The target was an asparaginase from Bdellovibrionales, or possibly one domain of it: MNERRCIKVLTTGGTFEKTYLEREGELKNQGSRIQRYILPKLRLPCVDVQVIEVLAIDSLLMDDSHRKLVSEAIAKESADGWPLLVVHGTDTMDQTMVYCEREHLQFSVPVVFTGAMKPVGFEDSDAIQNFTEALYATQILQPGLYLSFHGNLFEGSAIRKNRELGTFEKVQRQ

The starting design was a 70-residue minibinder: MSEEEIRKLTFDGVEELYKGKSARDVLRDFSDKLEEKGGDLSDDEMQKIKYYVKVLILKLDRKKEKEESQ

This is the structural model for those sequences.
Amino acid sequence: MNERRCIKVLTTGGTFEKTYLEREGELKNQGSRIQRYILPKLRLPCVDVQVIEVLAIDSLLMDDSHRKLVSEAIAKESADGWPLLVVHGTDTMDQTMVYCEREHLQFSVPVVFTGAMKPVGFEDSDAIQNFTEALYATQILQPGLYLSFHGNLFEGSAIRKNRELGTFEKVQRQ
Amino acid sequence: MSEEEIRKLTFDGVEELYKGKSARDVLRDFSDKLEEKGGDLSDDEMQKIKYYVKVLILKLDRKKEKEESQ
Repeated sequence: MNERRCIKVLTTGGTFEKTYLEREGELKNQGSRIQRYILPKLRLPCVDVQVIEVLAIDSLLMDDSHRKLVSEAIAKESADGWPLLVVHGTDTMDQTMVYCEREHLQFSVPVVFTGAMKPVGFEDSDAIQNFTEALYATQILQPGLYLSFHGNLFEGSAIRKNRELGTFEKVQRQ
Repeated sequence: MSEEEIRKLTFDGVEELYKGKSARDVLRDFSDKLEEKGGDLSDDEMQKIKYYVKVLILKLDRKKEKEESQ
């Protein structure tokens, strides 16, 4: 019996990437960077990955209208009960997670955020590591909001980017 | 687009940062100019250049803030 699982990947864009490349008035549809640079390197015989481009903007340039689009996409794409992986720039990922947590009373599926400190394409990029870890996490977690990053799993939005260490850490409240 | 031209755009951005322009605006302007002038750069080259400049500008911005707070 061949039962396939579906995981939906919501993407928001990369480092200062424009929404499209226009040359001589032509828009080329090149697909997401996830589809071009990550998925071909993975072996996923039992998993169908659906990539949904929500935004194509650097997280430094996001405002609340962009974070609302991410929140709405989470609500829309969770309706069929399949887990979500949200690929988001690291600079304001915490702000988007806070926004989403505020707008949702609860999450009906696992919603796992991840990103990369260094873009895919660099030899030492963390993008494939983080994507692979997050993809697995979506399959084993209870419904909720999470960050999967550099081998760590954080539940909820109480996280922050530590720019000196180049990773995420839990925000402690005393 | 030559390495010299990229270096000049980067230096101009650093100059604007120290004149008081926000790091966010400096990086946005850099990205726009790179996209306009860098038509011969591959998608991968474009991303790498933006990454390096982002890291540099953010590091300098933090250093500037420390100097001003003393």

The site combined the target's nonpolar F16, L60, L61, P119 and F122 with charged residues, including R33, R36, D58 and D91. The binder met it with its second and third helices. All structures and binding effects were computed, not measured. Each candidate was made from the baseline, the best design so far, and compared with it.

The first candidate was E35I+Q47I. Binder E35 had rested on target K18, and Q47 on target E17 and R33. The variant was predicted to hold the target more loosely than the baseline. With no reliable pose, neither isoleucine could be singled out.

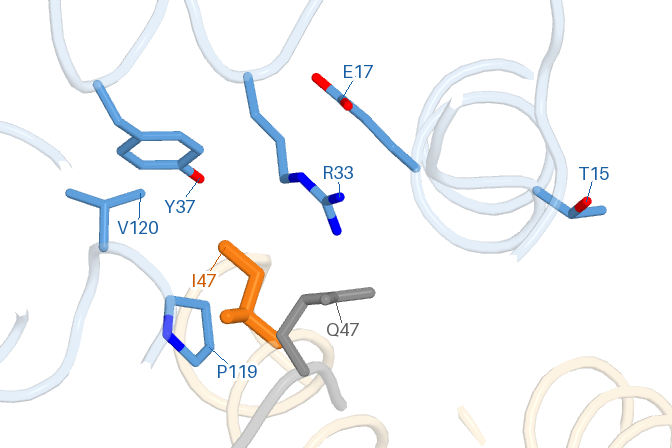
Q47I near target E17, R33 and P119, with the old side chain gray, the new one orange and target residues blue. In every panel, a dashed line is a polar contact in that particular model; the text goes by what most predictions agree on, which may be fewer bonds.

Q47I+Y51F paired the same isoleucine with a change at binder Y51, which had lain against target K118, P119 and F122. According to the prediction, it bound far worse. No dependable pose emerged to explain why.

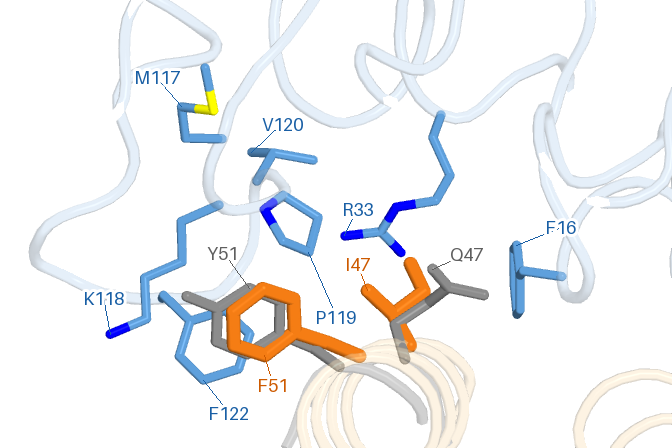
Y51F and Q47I with target R33, K118, P119 and F122.

R24V+Y51K altered that tyrosine and binder R24, which had hydrogen-bonded to the backbone of target L60 and L61. The variant lost much of its predicted affinity. Its placement was uncertain, but valine cannot make those side-chain hydrogen bonds, and lysine lacks a flat packing face.

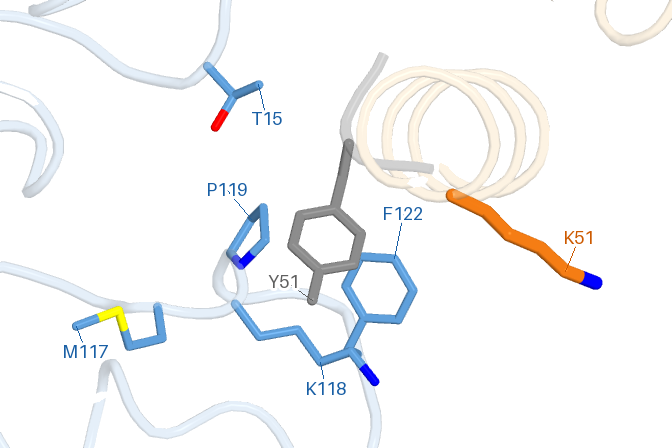
Y51K, overlaid on the earlier pose, with target K118, P119 and F122.

D43E+Q47I combined the isoleucine with lengthening binder D43, which had formed salt bridges with target R33 and R36. The pair was likely beneficial for binding and became the baseline. E43 kept the bridge to target R36 and reached L21 and Y37, while I47 packed on target R33 and P119. Longer reach and added nonpolar contact may have outweighed the hydrogen bonds lost from binder S31 and K48, though neither substitution was tested alone.

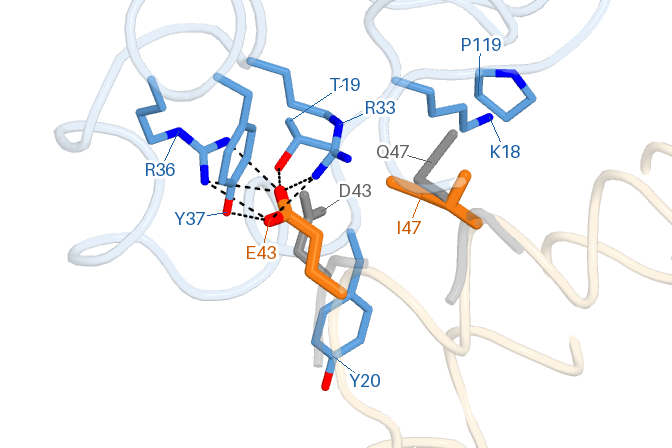
D43E and Q47I with target R33, R36, Y37 and P119.

L41E+K48R changed a binder loop leucine that grazed target Y20 and a lysine that leaned on target F122. Modelled binding weakened greatly. The complex was too uncertain to show whether the new charge or the bulkier arginine was responsible.

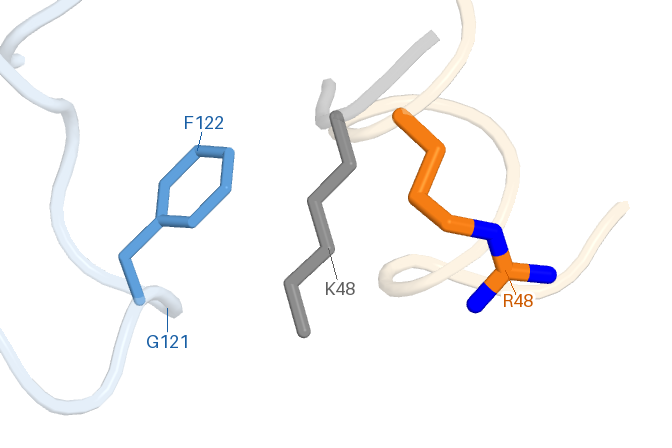
K48R, overlaid on the earlier pose, with target G121 and F122.

K50F replaced a third-helix lysine that had no steady target contact in this baseline. The binder was predicted to hold on more tightly, and F50 was carried forward. The ring packed on target F16 and D58, probably covering nonpolar surface better than a flexible, charged chain could. Binder L34 also met target F16, while binder R24 and K48 gained hydrogen bonds to the backbone of target M62 and G121, respectively.

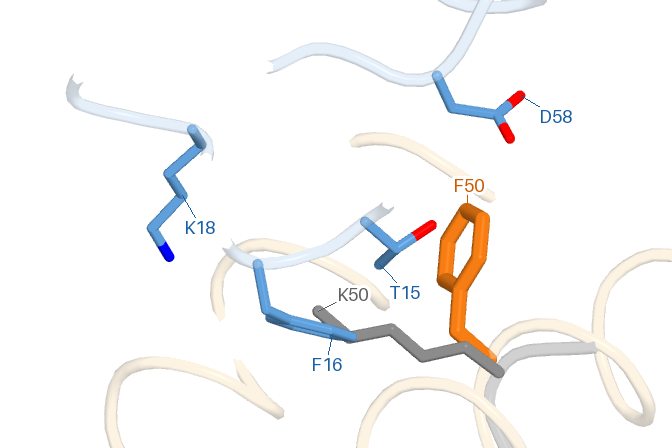
K50F with target F16 and D58.

K48V removed the lysine that now touched both target G121 and F122. According to the prediction, the variant bound far worse. Valine still met target F122, but the hydrogen bond vanished, the pose shifted, and binder L34 and M46 left target F16. A side chain branched so near the backbone may have fitted this helical position badly.

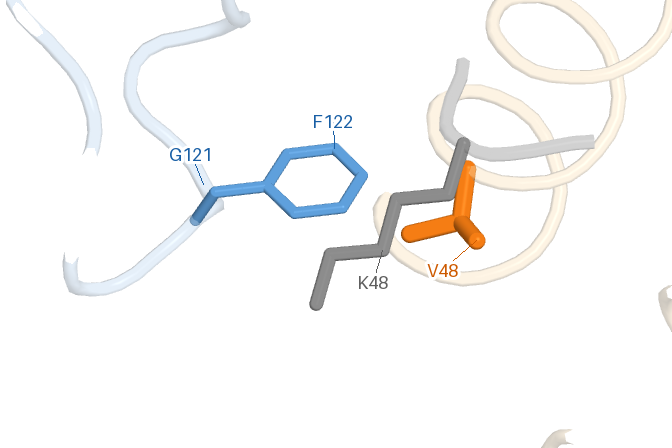
K48V with target G121 and F122.

R24L+I47K+K48N+Y51Q changed the binder's contacts with the target's L60–M62 backbone, R33 and the K118–F122 loop together. Predicted affinity fell steeply. No trustworthy pose remained, and the loss could not be divided among the substitutions.

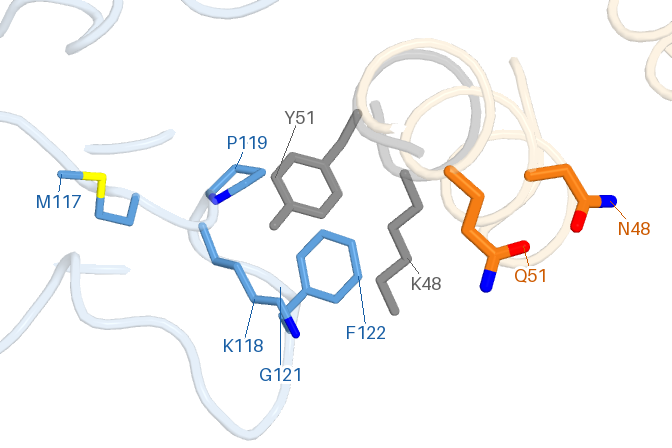
Y51Q and K48N, overlaid on the earlier pose, with target K118, P119, G121 and F122.

G39T+Y51F changed a binder loop glycine with no steady contact and removed the hydroxyl from the tyrosine on the target's K118–F122 loop. The pair was likely very detrimental to binding. F51 kept the same partners and T39 found none, so the contacts offered no explanation. Either the hydroxyl or the glycine's flexibility might have mattered.

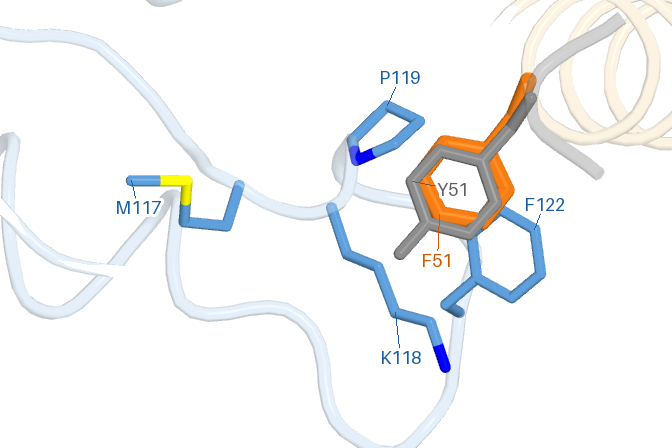
Y51F with target K118, P119 and F122.

E35I alone replaced a binder glutamate that now lay on target F16. It left computed binding about as it was and was not kept. I35 touched target F16 and T19, but binder R24 lost its bond to target M62, perhaps offsetting the extra packing.

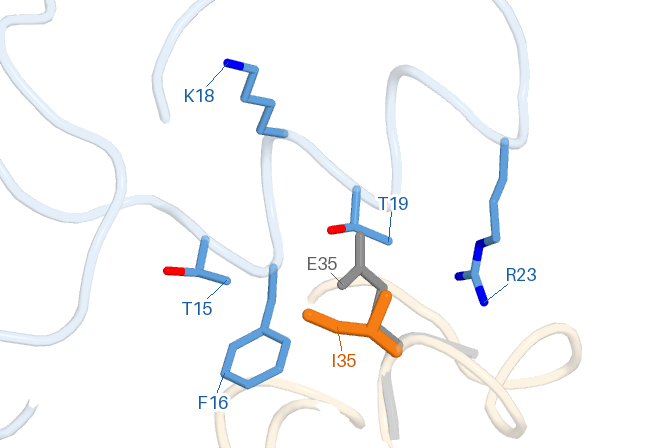
E35I with target F16 and T19.

S31Q lengthened a binder serine that only brushed target F16 and L61. The variant was predicted to hold on about as tightly as the baseline, which stayed in place. Glutamine reached target F16, but that contact apparently added little by itself.

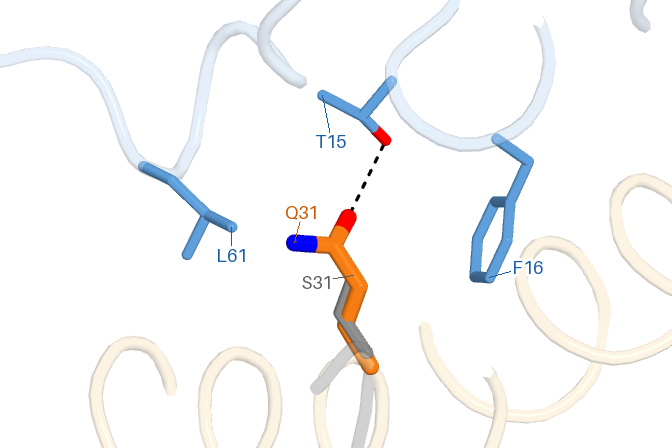
S31Q with target F16 and L61.

E35I+F50Y changed two binder residues on target F16, the second of which also touched target D58. According to the prediction, binding was about the same, and the pair was set aside. I35 again reached target T19, and Y50 hydrogen-bonded to target D58. That bond may merely have replaced bonds to water.

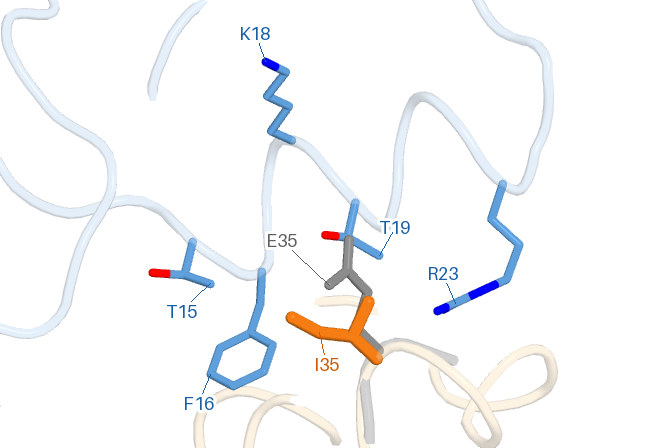
E35I with target F16, T19 and R23.

L34I reshaped a binder leucine that packed on target F16. The variant lost predicted affinity. Isoleucine touched the same residue, so the contacts did not explain the drop, though its different branching may have fitted less snugly.

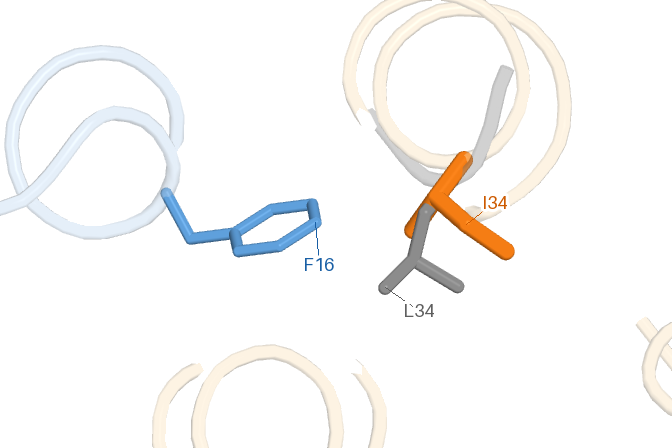
L34I with target F16.

E35L+K48A changed the binder glutamate on target F16 and shortened the lysine on target G121 and F122. The combination was likely very harmful to binding. Alanine could not keep the lysine's hydrogen bond, but without a credible pose the cause stayed open.

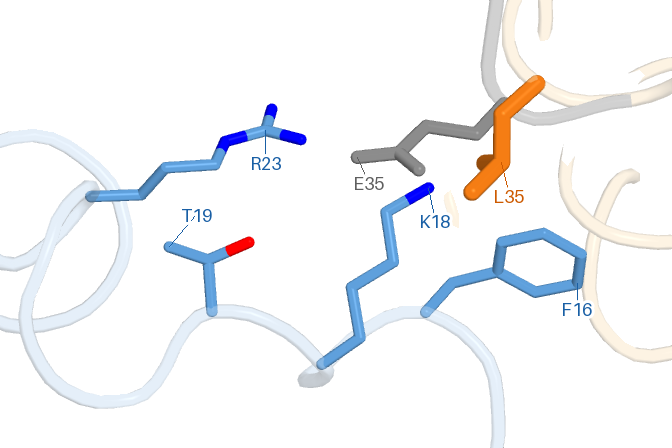
E35L, overlaid on the earlier pose, with target F16 and T19.

E3K+L27V+S31Q+E35I changed binder E3, which had no steady contact, L27 on target L60, and S31 and E35 beside target F16. Modelled binding strengthened, and this became the baseline. K3 remained free and V27 stayed on target L60, while Q31, I35 and now I47 packed on target F16. Fuller enclosure of that ring may have helped. However, S31Q and E35I had each been neutral alone, so no single substitution could take the credit.

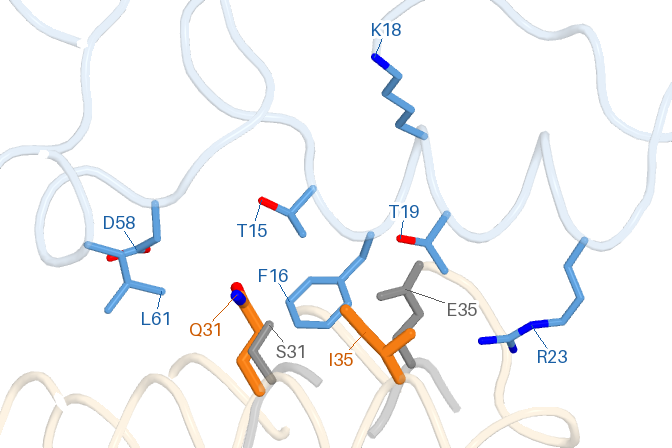
E35I and S31Q with target F16, T19 and L61.

R24E+Y51T reversed the charge of the binder residue bonded to the target's L60–M62 backbone and removed the ring lying on target P119 and F122. The binder was predicted to hold on far more loosely. Its pose was unresolved, but glutamate cannot donate hydrogen bonds as arginine does, and threonine offers little packing surface.

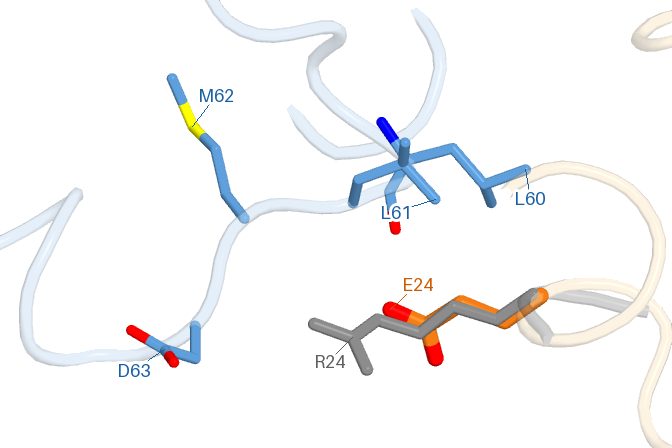
R24E, overlaid on the earlier pose, with target L60, L61 and M62.

I35L+G38A changed the binder isoleucine on target F16 and a loop glycine that skimmed target R23. According to the prediction, the variant bound far worse. It had no convincing pose; the loop may have needed a backbone shape that favors glycine.

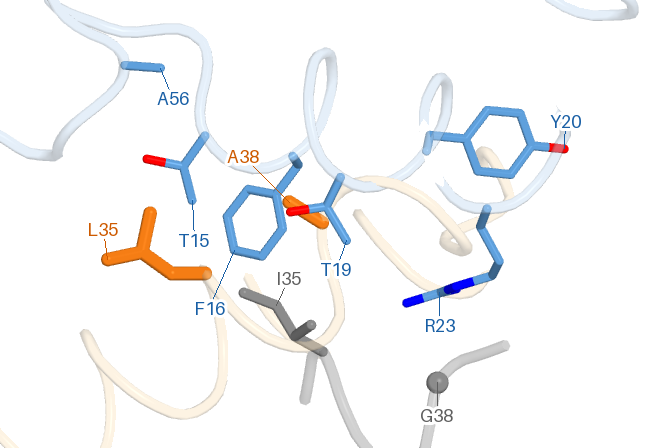
I35L and G38A, overlaid on the earlier pose, with target F16, T19 and R23.

I35L+K48A paired the same leucine with shortening binder K48, which now only packed on target F122. The variant roughly kept its predicted affinity and did not displace the baseline. L35 touched target T15, F16 and T19, and A48 still met target F122. This cast suspicion on G38A in the preceding candidate. L35 and A48 had fared very poorly together on the previous baseline, so their effect appeared to depend on the rest of the binder.

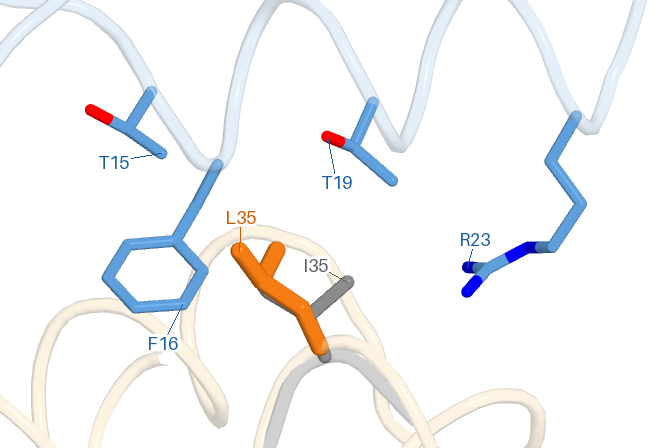
I35L with target T15, F16 and T19.

The best design carried E3K+L27V+S31Q+E35I+D43E+Q47I+K50F. It had a confidently modelled interface and was predicted to bind far better than the start: MSKEEIRKLTFDGVEELYKGKSARDVVRDFQDKLIEKGGDLSEDEMIKIFYYVKVLILKLDRKKEKEESQ

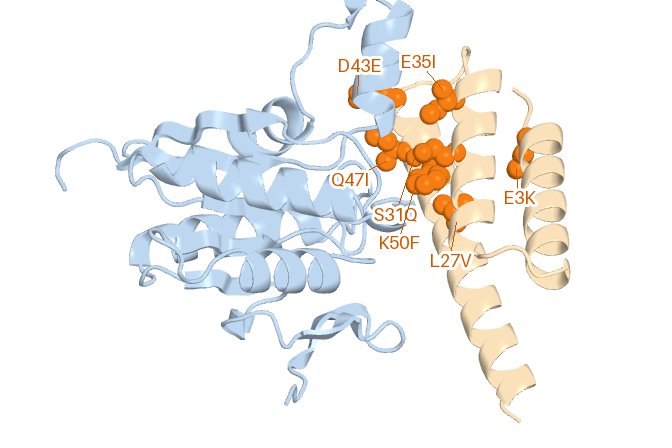
The final complex, with the target pale blue, the binder pale orange and the substituted side chains as orange spheres.

The predictions favored surrounding target F16 with mostly nonpolar side chains: binder L34, I35, M46, I47 and F50, joined by Q31. An aromatic ring at position 50 gave the only gain traced to one substitution, and tyrosine appeared to serve about as well as phenylalanine. Around this core, they favored binder R24 donating hydrogen bonds to the target's L60–M62 backbone and Y51 lying on target K118, P119 and F122. The best design also matched charges, with binder E43 and D44 facing the target's R33/R36 patch and binder K54 facing target D58 and D91.

The predictions argued against valine at binder position 48 and isoleucine at 34. Lysine was the safest choice at 48, with alanine tolerated only in the final background. Every candidate that replaced binder R24, Y51, G38 or G39 fared far worse, although each carried other substitutions too. Added contacts alone did not ensure a predicted gain.